Designing a Minibinder Against RsfS

The starting design is a helical minibinder of 74 residues. Its target is the ribosomal silencing factor RsfS from Natranaerobius.

Target sequence: MQDSLQLAKNIAKKLDDKKGKDIVLLKVKDITLIADYFVIVTGTSTTHIQSLAENLISSLKEEDDFSPLHKEGLAEGNWILLDYDSVLVHIFLEDTREFYNLERLWGEAEEITL

Starting binder: MSPYELARFLKRLIVENIREAGLEGNYAPIMIEVAKVGSPKDLRDREKAEKIIAEFRRMGLNKAADVLESVINQ

The predicted pose of the binder on its target:
Amino acid sequence: MQDSLQLAKNIAKKLDDKKGKDIVLLKVKDITLIADYFVIVTGTSTTHIQSLAENLISSLKEEDDFSPLHKEGLAEGNWILLDYDSVLVHIFLEDTREFYNLERLWGEAEEITL
Amino acid sequence: MSPYELARFLKRLIVENIREAGLEGNYAPIMIEVAKVGSPKDLRDREKAEKIIAEFRRMGLNKAADVLESVINQ
Repeated sequence: MQDSLQLAKNIAKKLDDKKGKDIVLLKVKDITLIADYFVIVTGTSTTHIQSLAENLISSLKEEDDFSPLHKEGLAEGNWILLDYDSVLVHIFLEDTREFYNLERLWGEAEEITL
Repeated sequence: MSPYELARFLKRLIVENIREAGLEGNYAPIMIEVAKVGSPKDLRDREKAEKIIAEFRRMGLNKAADVLESVINQ
């Protein structure tokens, strides 16, 4: 299993390959107990964010035999959370991302340049 | 055990606690609240760790609270 930064970058690349928009990688390792990194991405539609999530799950399962500890929001398709233990993936519709504003909530976190 | 290793272990206990209590539908809100209780380095500070224990108990996350309490009392 790759380290948490490499996992986060791999996830970001896979989301980018499937046309995820405005991908942000936040280092939260030193500021919270729940993960080392957050990966935040916007999709263009409910179908697109569902596809982003399902493609990511399939790819990590196929390549690394790695399944998320938890997945939430797939059916509704407004905010999908995938918990990969050291990396939390947040897949949003644009309006939903603006509403929750996780980047501002975690404003002290270092943003990792992709 | 490093504080980062302990933090990850506690996170996994919280995940199990959520499943056992049937609270999977509230996973994101619970994790947002857990994310706010402190940092891994706070686990090395007894006073801060005691506050985190209290937060876990207020949230009903007693397995995680019990483990952290045991660690700081060793």

The binder's first helix presents Arg8, Lys11 and Arg12 to an acidic patch formed by target Asp36, Asp83 and Asp85. Its second helix reaches the strands carrying target His70, Glu72 and Leu81, while its first three helices gather around the target loop containing Leu33 and Ile34. All structures and changes in binding described here are computed, and none is measured. Each variant is built on the best design so far, the incumbent, and compared with it. Substitutions always refer to the binder.

1. The variant combines G25D, A28R and I32T. Gly25 grazes target Glu72, Ala28 hydrogen-bonds to it through the backbone, and Ile32 brushes target Trp79. For this binder, the set is predicted to help binding, and it becomes the incumbent. Arg28 lies against target Glu72, Trp79 and Leu81, adding a salt bridge to Glu72 and a hydrogen bond to the Trp79 backbone. Asp25 and Thr32 make little contact, so arginine is the likeliest contributor, though it is not isolated here.

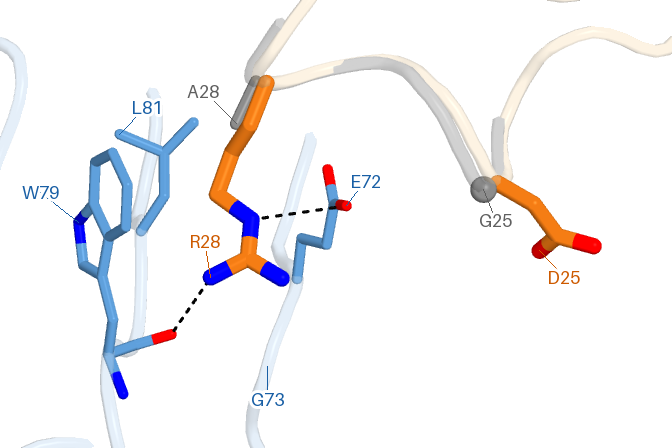
A28R and G25D near target Glu72, Trp79 and Leu81, with old side chains gray, new ones orange and target residues blue. Only one of the repeated predictions is pictured each time, with dashes for its possible hydrogen bonds; the text follows the consensus of the predictions, so the two can differ.

2. Next come R8K, Y27F and R28E. Arg8 contacts target Leu33, Ala35, Asp36 and Asp85; Tyr27 touches target His70, Leu81 and Asp83; Arg28 holds its new site. Predicted binding is severely impaired. Lys8 keeps only the Asp36 salt bridge, Phe27 keeps only His70, and Glu28 disengages. Repulsion from target Glu72 is plausible, but the blame cannot be apportioned.

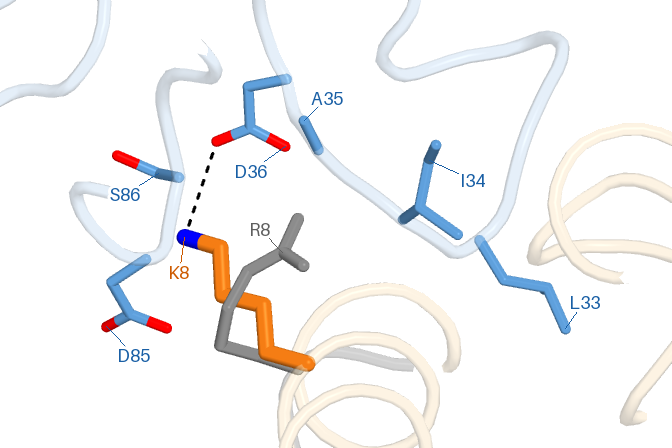
R8K beside target Leu33, Ala35, Asp36 and Asp85.

3. P29E, K36Q and M59L replace residues with no stable target contact. If the binder takes them on, its engagement is expected to be enhanced, and all three are carried forward. Gln36 rests on target Leu105 and Trp106, Leu59 makes no lasting contact, and Glu29 sits near the like charge of target Glu72. The gain may come from glutamine's packing or from removing a helix-straining proline.

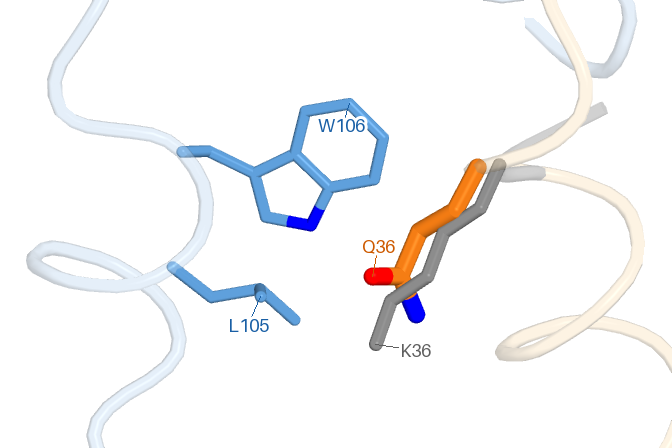
K36Q beside target Leu105 and Trp106.

4. Y4E, V15K and R28L change Tyr4, which contacts target Lys29 and Asp30, Val15, which touches target Leu69, and Arg28 at target Trp79. Predicted affinity falls far below the incumbent's. Glu4 loses contact, and Leu28 gives up Leu81 and the Trp79 hydrogen bond. Lys15 takes over binder Lys11's bonds to target Ile34 and Asp83, so the added charge seems mainly to displace an existing one.

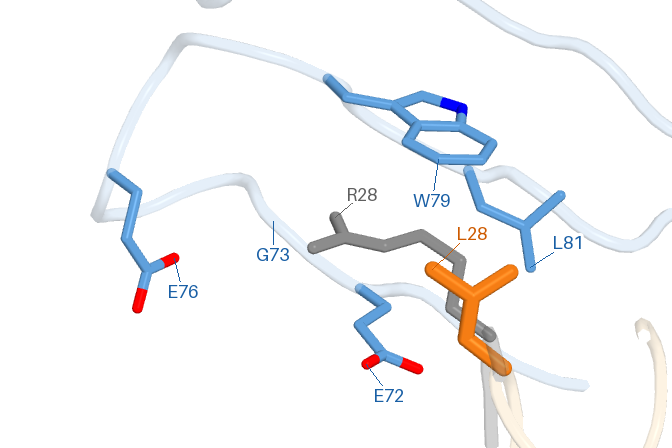
R28L among target Glu72, Trp79 and Leu81.

5. The substitutions are V15A, E24R and A35Y. Val15 touches target Leu69, Glu24 skims target His70 and Glu72, and Ala35 sits on target Ile34 and Trp106, its backbone bonded to Thr32. In the modelled complex, the variant binds about as favorably as the incumbent, which stays. Tyr35 spreads onto further target residues, including Val28, Ile31, Phe38 and Leu105, while Ala15 loses contact and Arg24 remains peripheral. Gains and losses may cancel.

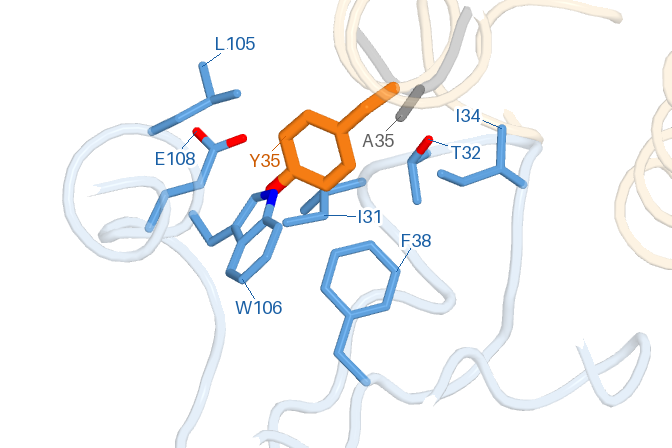
A35Y among target Ile31, Ile34, Phe38, Leu105 and Trp106.

6. M31I replaces a methionine resting on target Ile34. For this binder, it is predicted to be roughly binding-neutral, and Met31 stays. Ile31 only grazes target Ile34 and Leu88, suggesting that close packing here matters little.

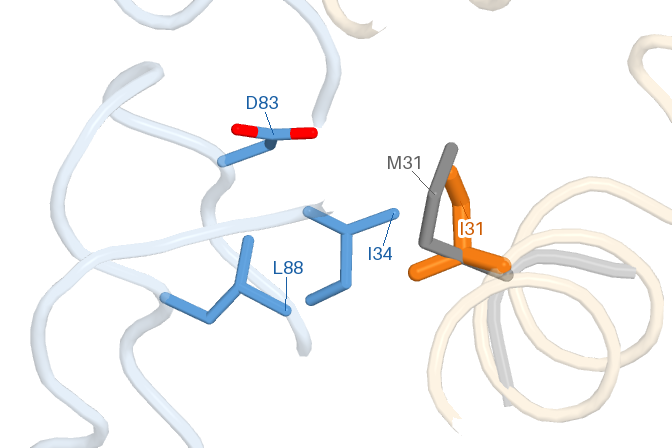
M31I near target Ile34 and Leu88.

7. Y4L, R12H and G38Y alter Tyr4 at target Lys29 and Asp30, Arg12, which pairs with target Asp85, and Gly38, which bonds backbone to backbone with target Leu33. Computed binding is greatly impaired. Leu4 keeps only Lys29, His12 trades the salt bridge for a hydrogen bond and packing, and Tyr38 touches Leu33 without the backbone bond. Any of these polar losses could matter.

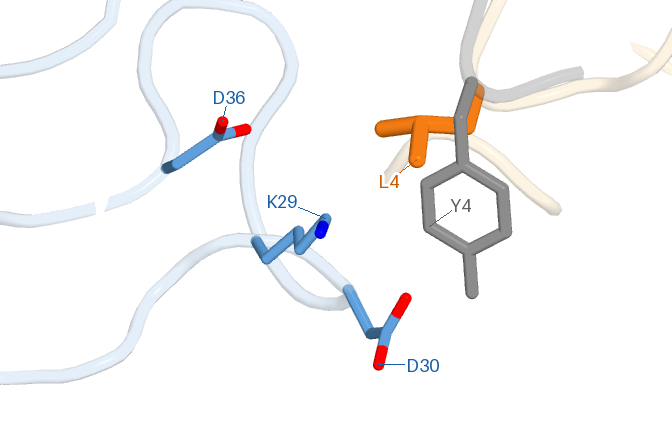
Y4L beside target Lys29 and Asp30.

8. The variant carries K11I, R12H and L43V. Lys11 pairs with target Asp83 and bonds to the Ile34 and Asp85 backbones, Arg12 pairs with Asp85, and Leu43 sits against target Leu33. With these substitutions, engagement is expected to be drastically impaired. The model finds no reliable placement for the binder. Stripping positive charge from an acidic site is a plausible cause, as is shortening the leucine.

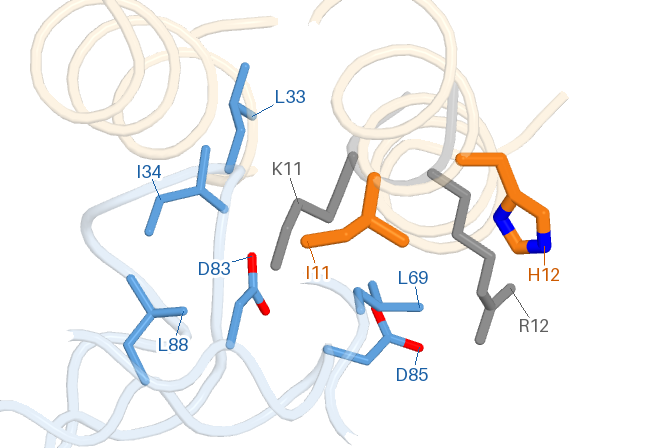
K11I and R12H, laid onto the earlier design's pose, near target Ile34, Asp83 and Asp85.

9. R28A restores the original alanine in place of the arginine lying on target Glu72, Trp79 and Leu81. Predicted affinity is diminished versus the incumbent. Only the backbone hydrogen bond to Glu72 survives. This isolates the arginine side chain as useful, probably because its long stem covers nonpolar surface while its tip makes polar contacts.

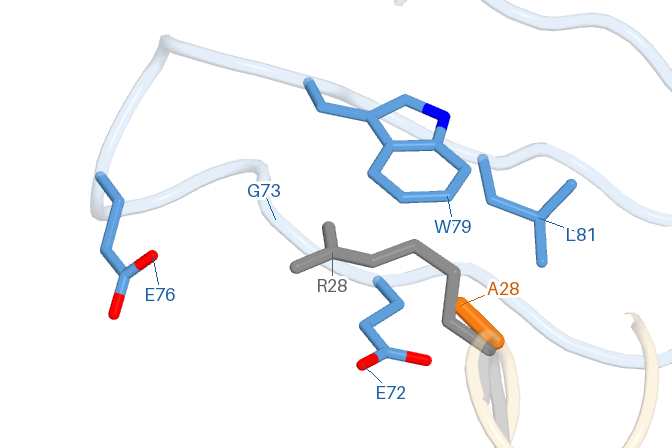
R28A among target Glu72, Trp79 and Leu81.

10. A35V enlarges the alanine on target Ile34 and Trp106. In the model, this variant binds less favorably than the incumbent. Val35 adds target Phe38, but binder Gln36 leaves target Leu105 and Trp106, and binder Val15 leaves target Leu69. Since tyrosine was tolerated in variant 5, size alone is an unlikely cause; valine's branching near the backbone may suit this helix poorly.

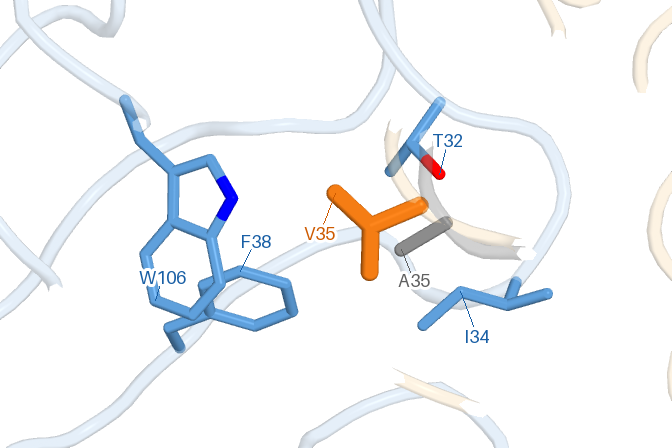
A35V among target Ile34, Phe38 and Trp106.

11. Y27F, now alone, removes the hydroxyl from a tyrosine that touches target His70 and Leu81 and hydrogen-bonds to Asp83. For this binder, it is predicted to help binding, giving a new incumbent. Phe27 settles against target His70, Glu72 and Leu81. Binder Lys11 gains target Leu69 and binder Arg19 bonds to target His70, although some other contacts lapse. The ring may seat better without its polar tether, and the loss in variant 2 probably involved the accompanying substitutions.

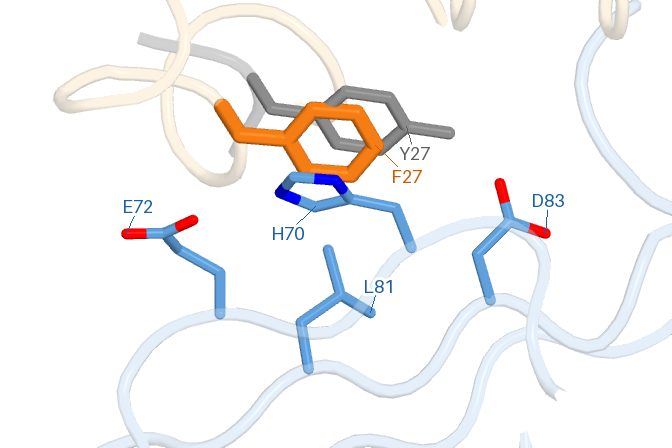
Y27F among target His70, Glu72, Leu81 and Asp83.

12. R28Q replaces an arginine that still covers target Glu72, Trp79 and Leu81 and now pairs with target Glu76. Predicted binding is impaired. Gln28 keeps the packing and the hydrogen bond to the Trp79 backbone but lacks the salt bridge, suggesting that charge matters here as well as reach.

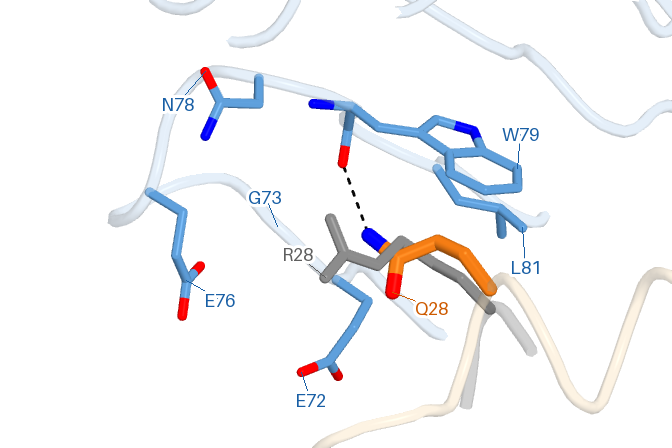
R28Q among target Glu72, Glu76, Trp79 and Leu81.

13. L43P changes a third-helix leucine that leans on target Leu33. If the binder takes it on, engagement is expected to be greatly impaired. Pro43 loses the contact, and distant bonds shift, with binder Tyr4 leaving target Asp30 for Asp36. Proline probably both removes hydrophobic cover and distorts the helix.

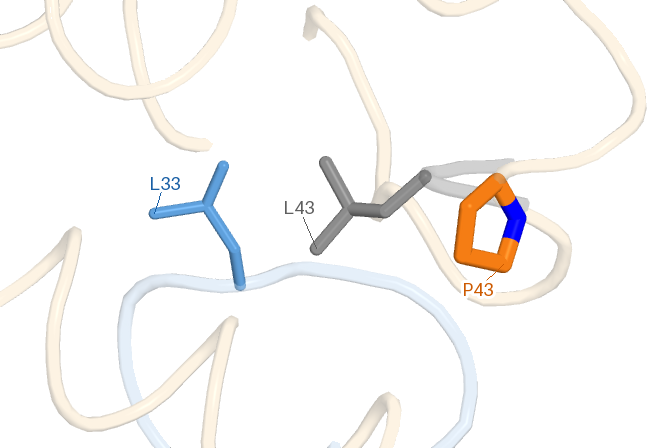
L43P beside target Leu33.

14. V34S replaces a valine that only brushes target Ile34. Predicted affinity drops far below the incumbent's, and no dependable bound arrangement emerges. So faint a contact does not explain the loss. Valine may instead support the binder's own hydrophobic core, which a small polar serine would do poorly.

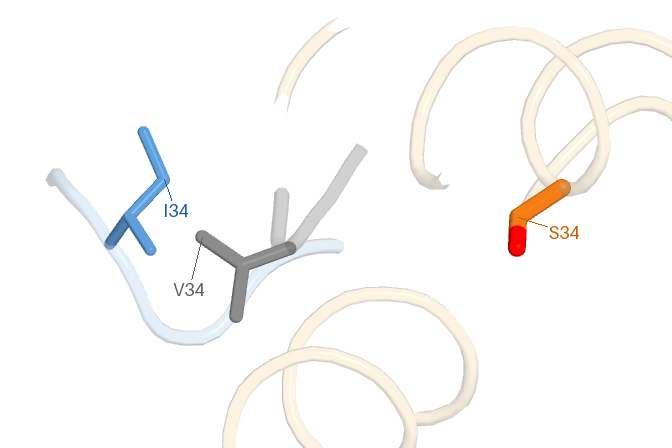
V34S, laid onto the earlier design's pose, near target Ile34.

15. R8H, E24D and P40T come together. Arg8 pairs with target Asp36 and Asp85, Glu24 skims target Glu72, and Pro40 nestles against target Asp30, Thr32 and Leu33. In the modelled complex, the variant binds much less favorably than the incumbent. All three new residues make only glancing contact, and binder Leu43 leaves target Leu33. The lost salt bridges and loosened grip on the loop are both likely contributors.

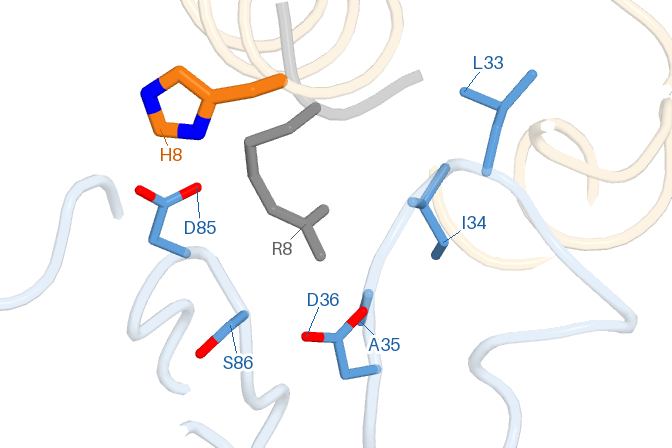
R8H near target Asp36, Asp85 and Ser86.

16. E24N removes the charge from a loop residue at the fringe of target Glu72. For this binder, it is predicted to be about binding-neutral, and is not kept. Asn24 rests against target His70, but this edge position appears to contribute little.

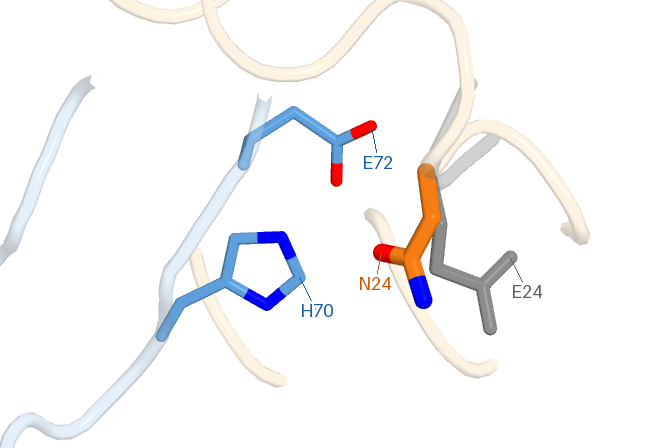
E24N near target His70 and Glu72.

17. The variant combines R28Y, V34R and G38Y. Arg28 covers target Trp79 and pairs with Glu76, Val34 brushes target Ile34, and Gly38 bonds to the target Leu33 backbone. Computed binding is severely impaired. Tyr28 keeps the packing and bonds to the target backbone but has no salt bridge, Arg34 reaches target Thr32 and Trp106, and Tyr38 retains the backbone bond. Binder Ala35 loses its hold on target Thr32, Ile34 and Trp106, so the bulky newcomers may be displacing the second helix.

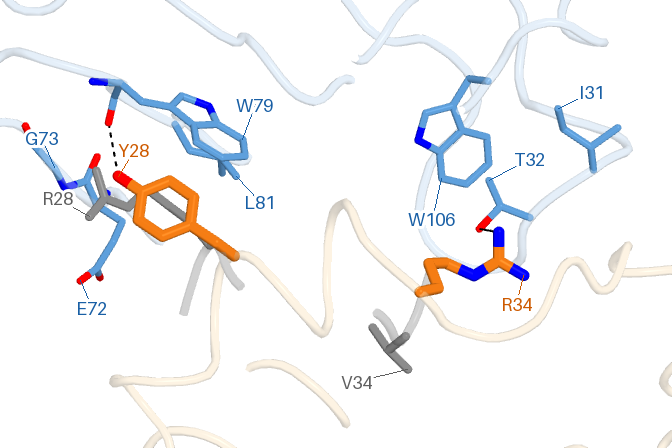
R28Y and V34R near target Thr32, Glu72, Trp79 and Trp106.

The best design overall is variant 11, carrying G25D, Y27F, A28R, P29E, I32T, K36Q and M59L. It is predicted to bind far better than the start, with a confidently modelled interface.

Final binder: MSPYELARFLKRLIVENIREAGLEDNFREIMTEVAQVGSPKDLRDREKAEKIIAEFRRLGLNKAADVLESVINQ

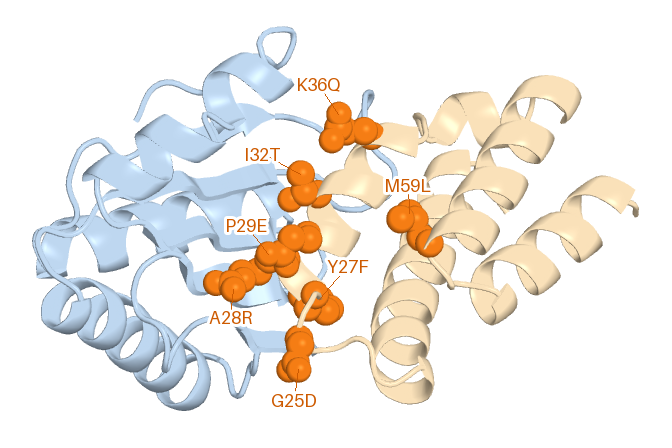
The whole final complex, with the target pale blue, the binder pale orange and side chains that differ from the start as orange spheres.

Against this target, the predictions favor hydrophobic cover for the Leu33 and Ile34 loop, flanked by long positive side chains. Single substitutions support arginine at binder position 28, across target Trp79 and toward Glu76; phenylalanine over tyrosine at 27, against target His70 and Leu81; leucine at 43, on target Leu33; alanine over valine at 35; and valine at 34, perhaps for the fold.

Evidence from combined substitutions, which is less certain, favors keeping binder Arg8, Lys11 and Arg12 at the target's aspartates, Tyr4, Gly38 and Pro40 along its loop, and Gln36 on its Leu105 and Trp106. Binder positions 24 and 31 appear more tolerant. The predictions argue against removing charge that faces the acidic residues, putting proline at 43, placing polar residues at 34, and assuming that extra contact means a better design.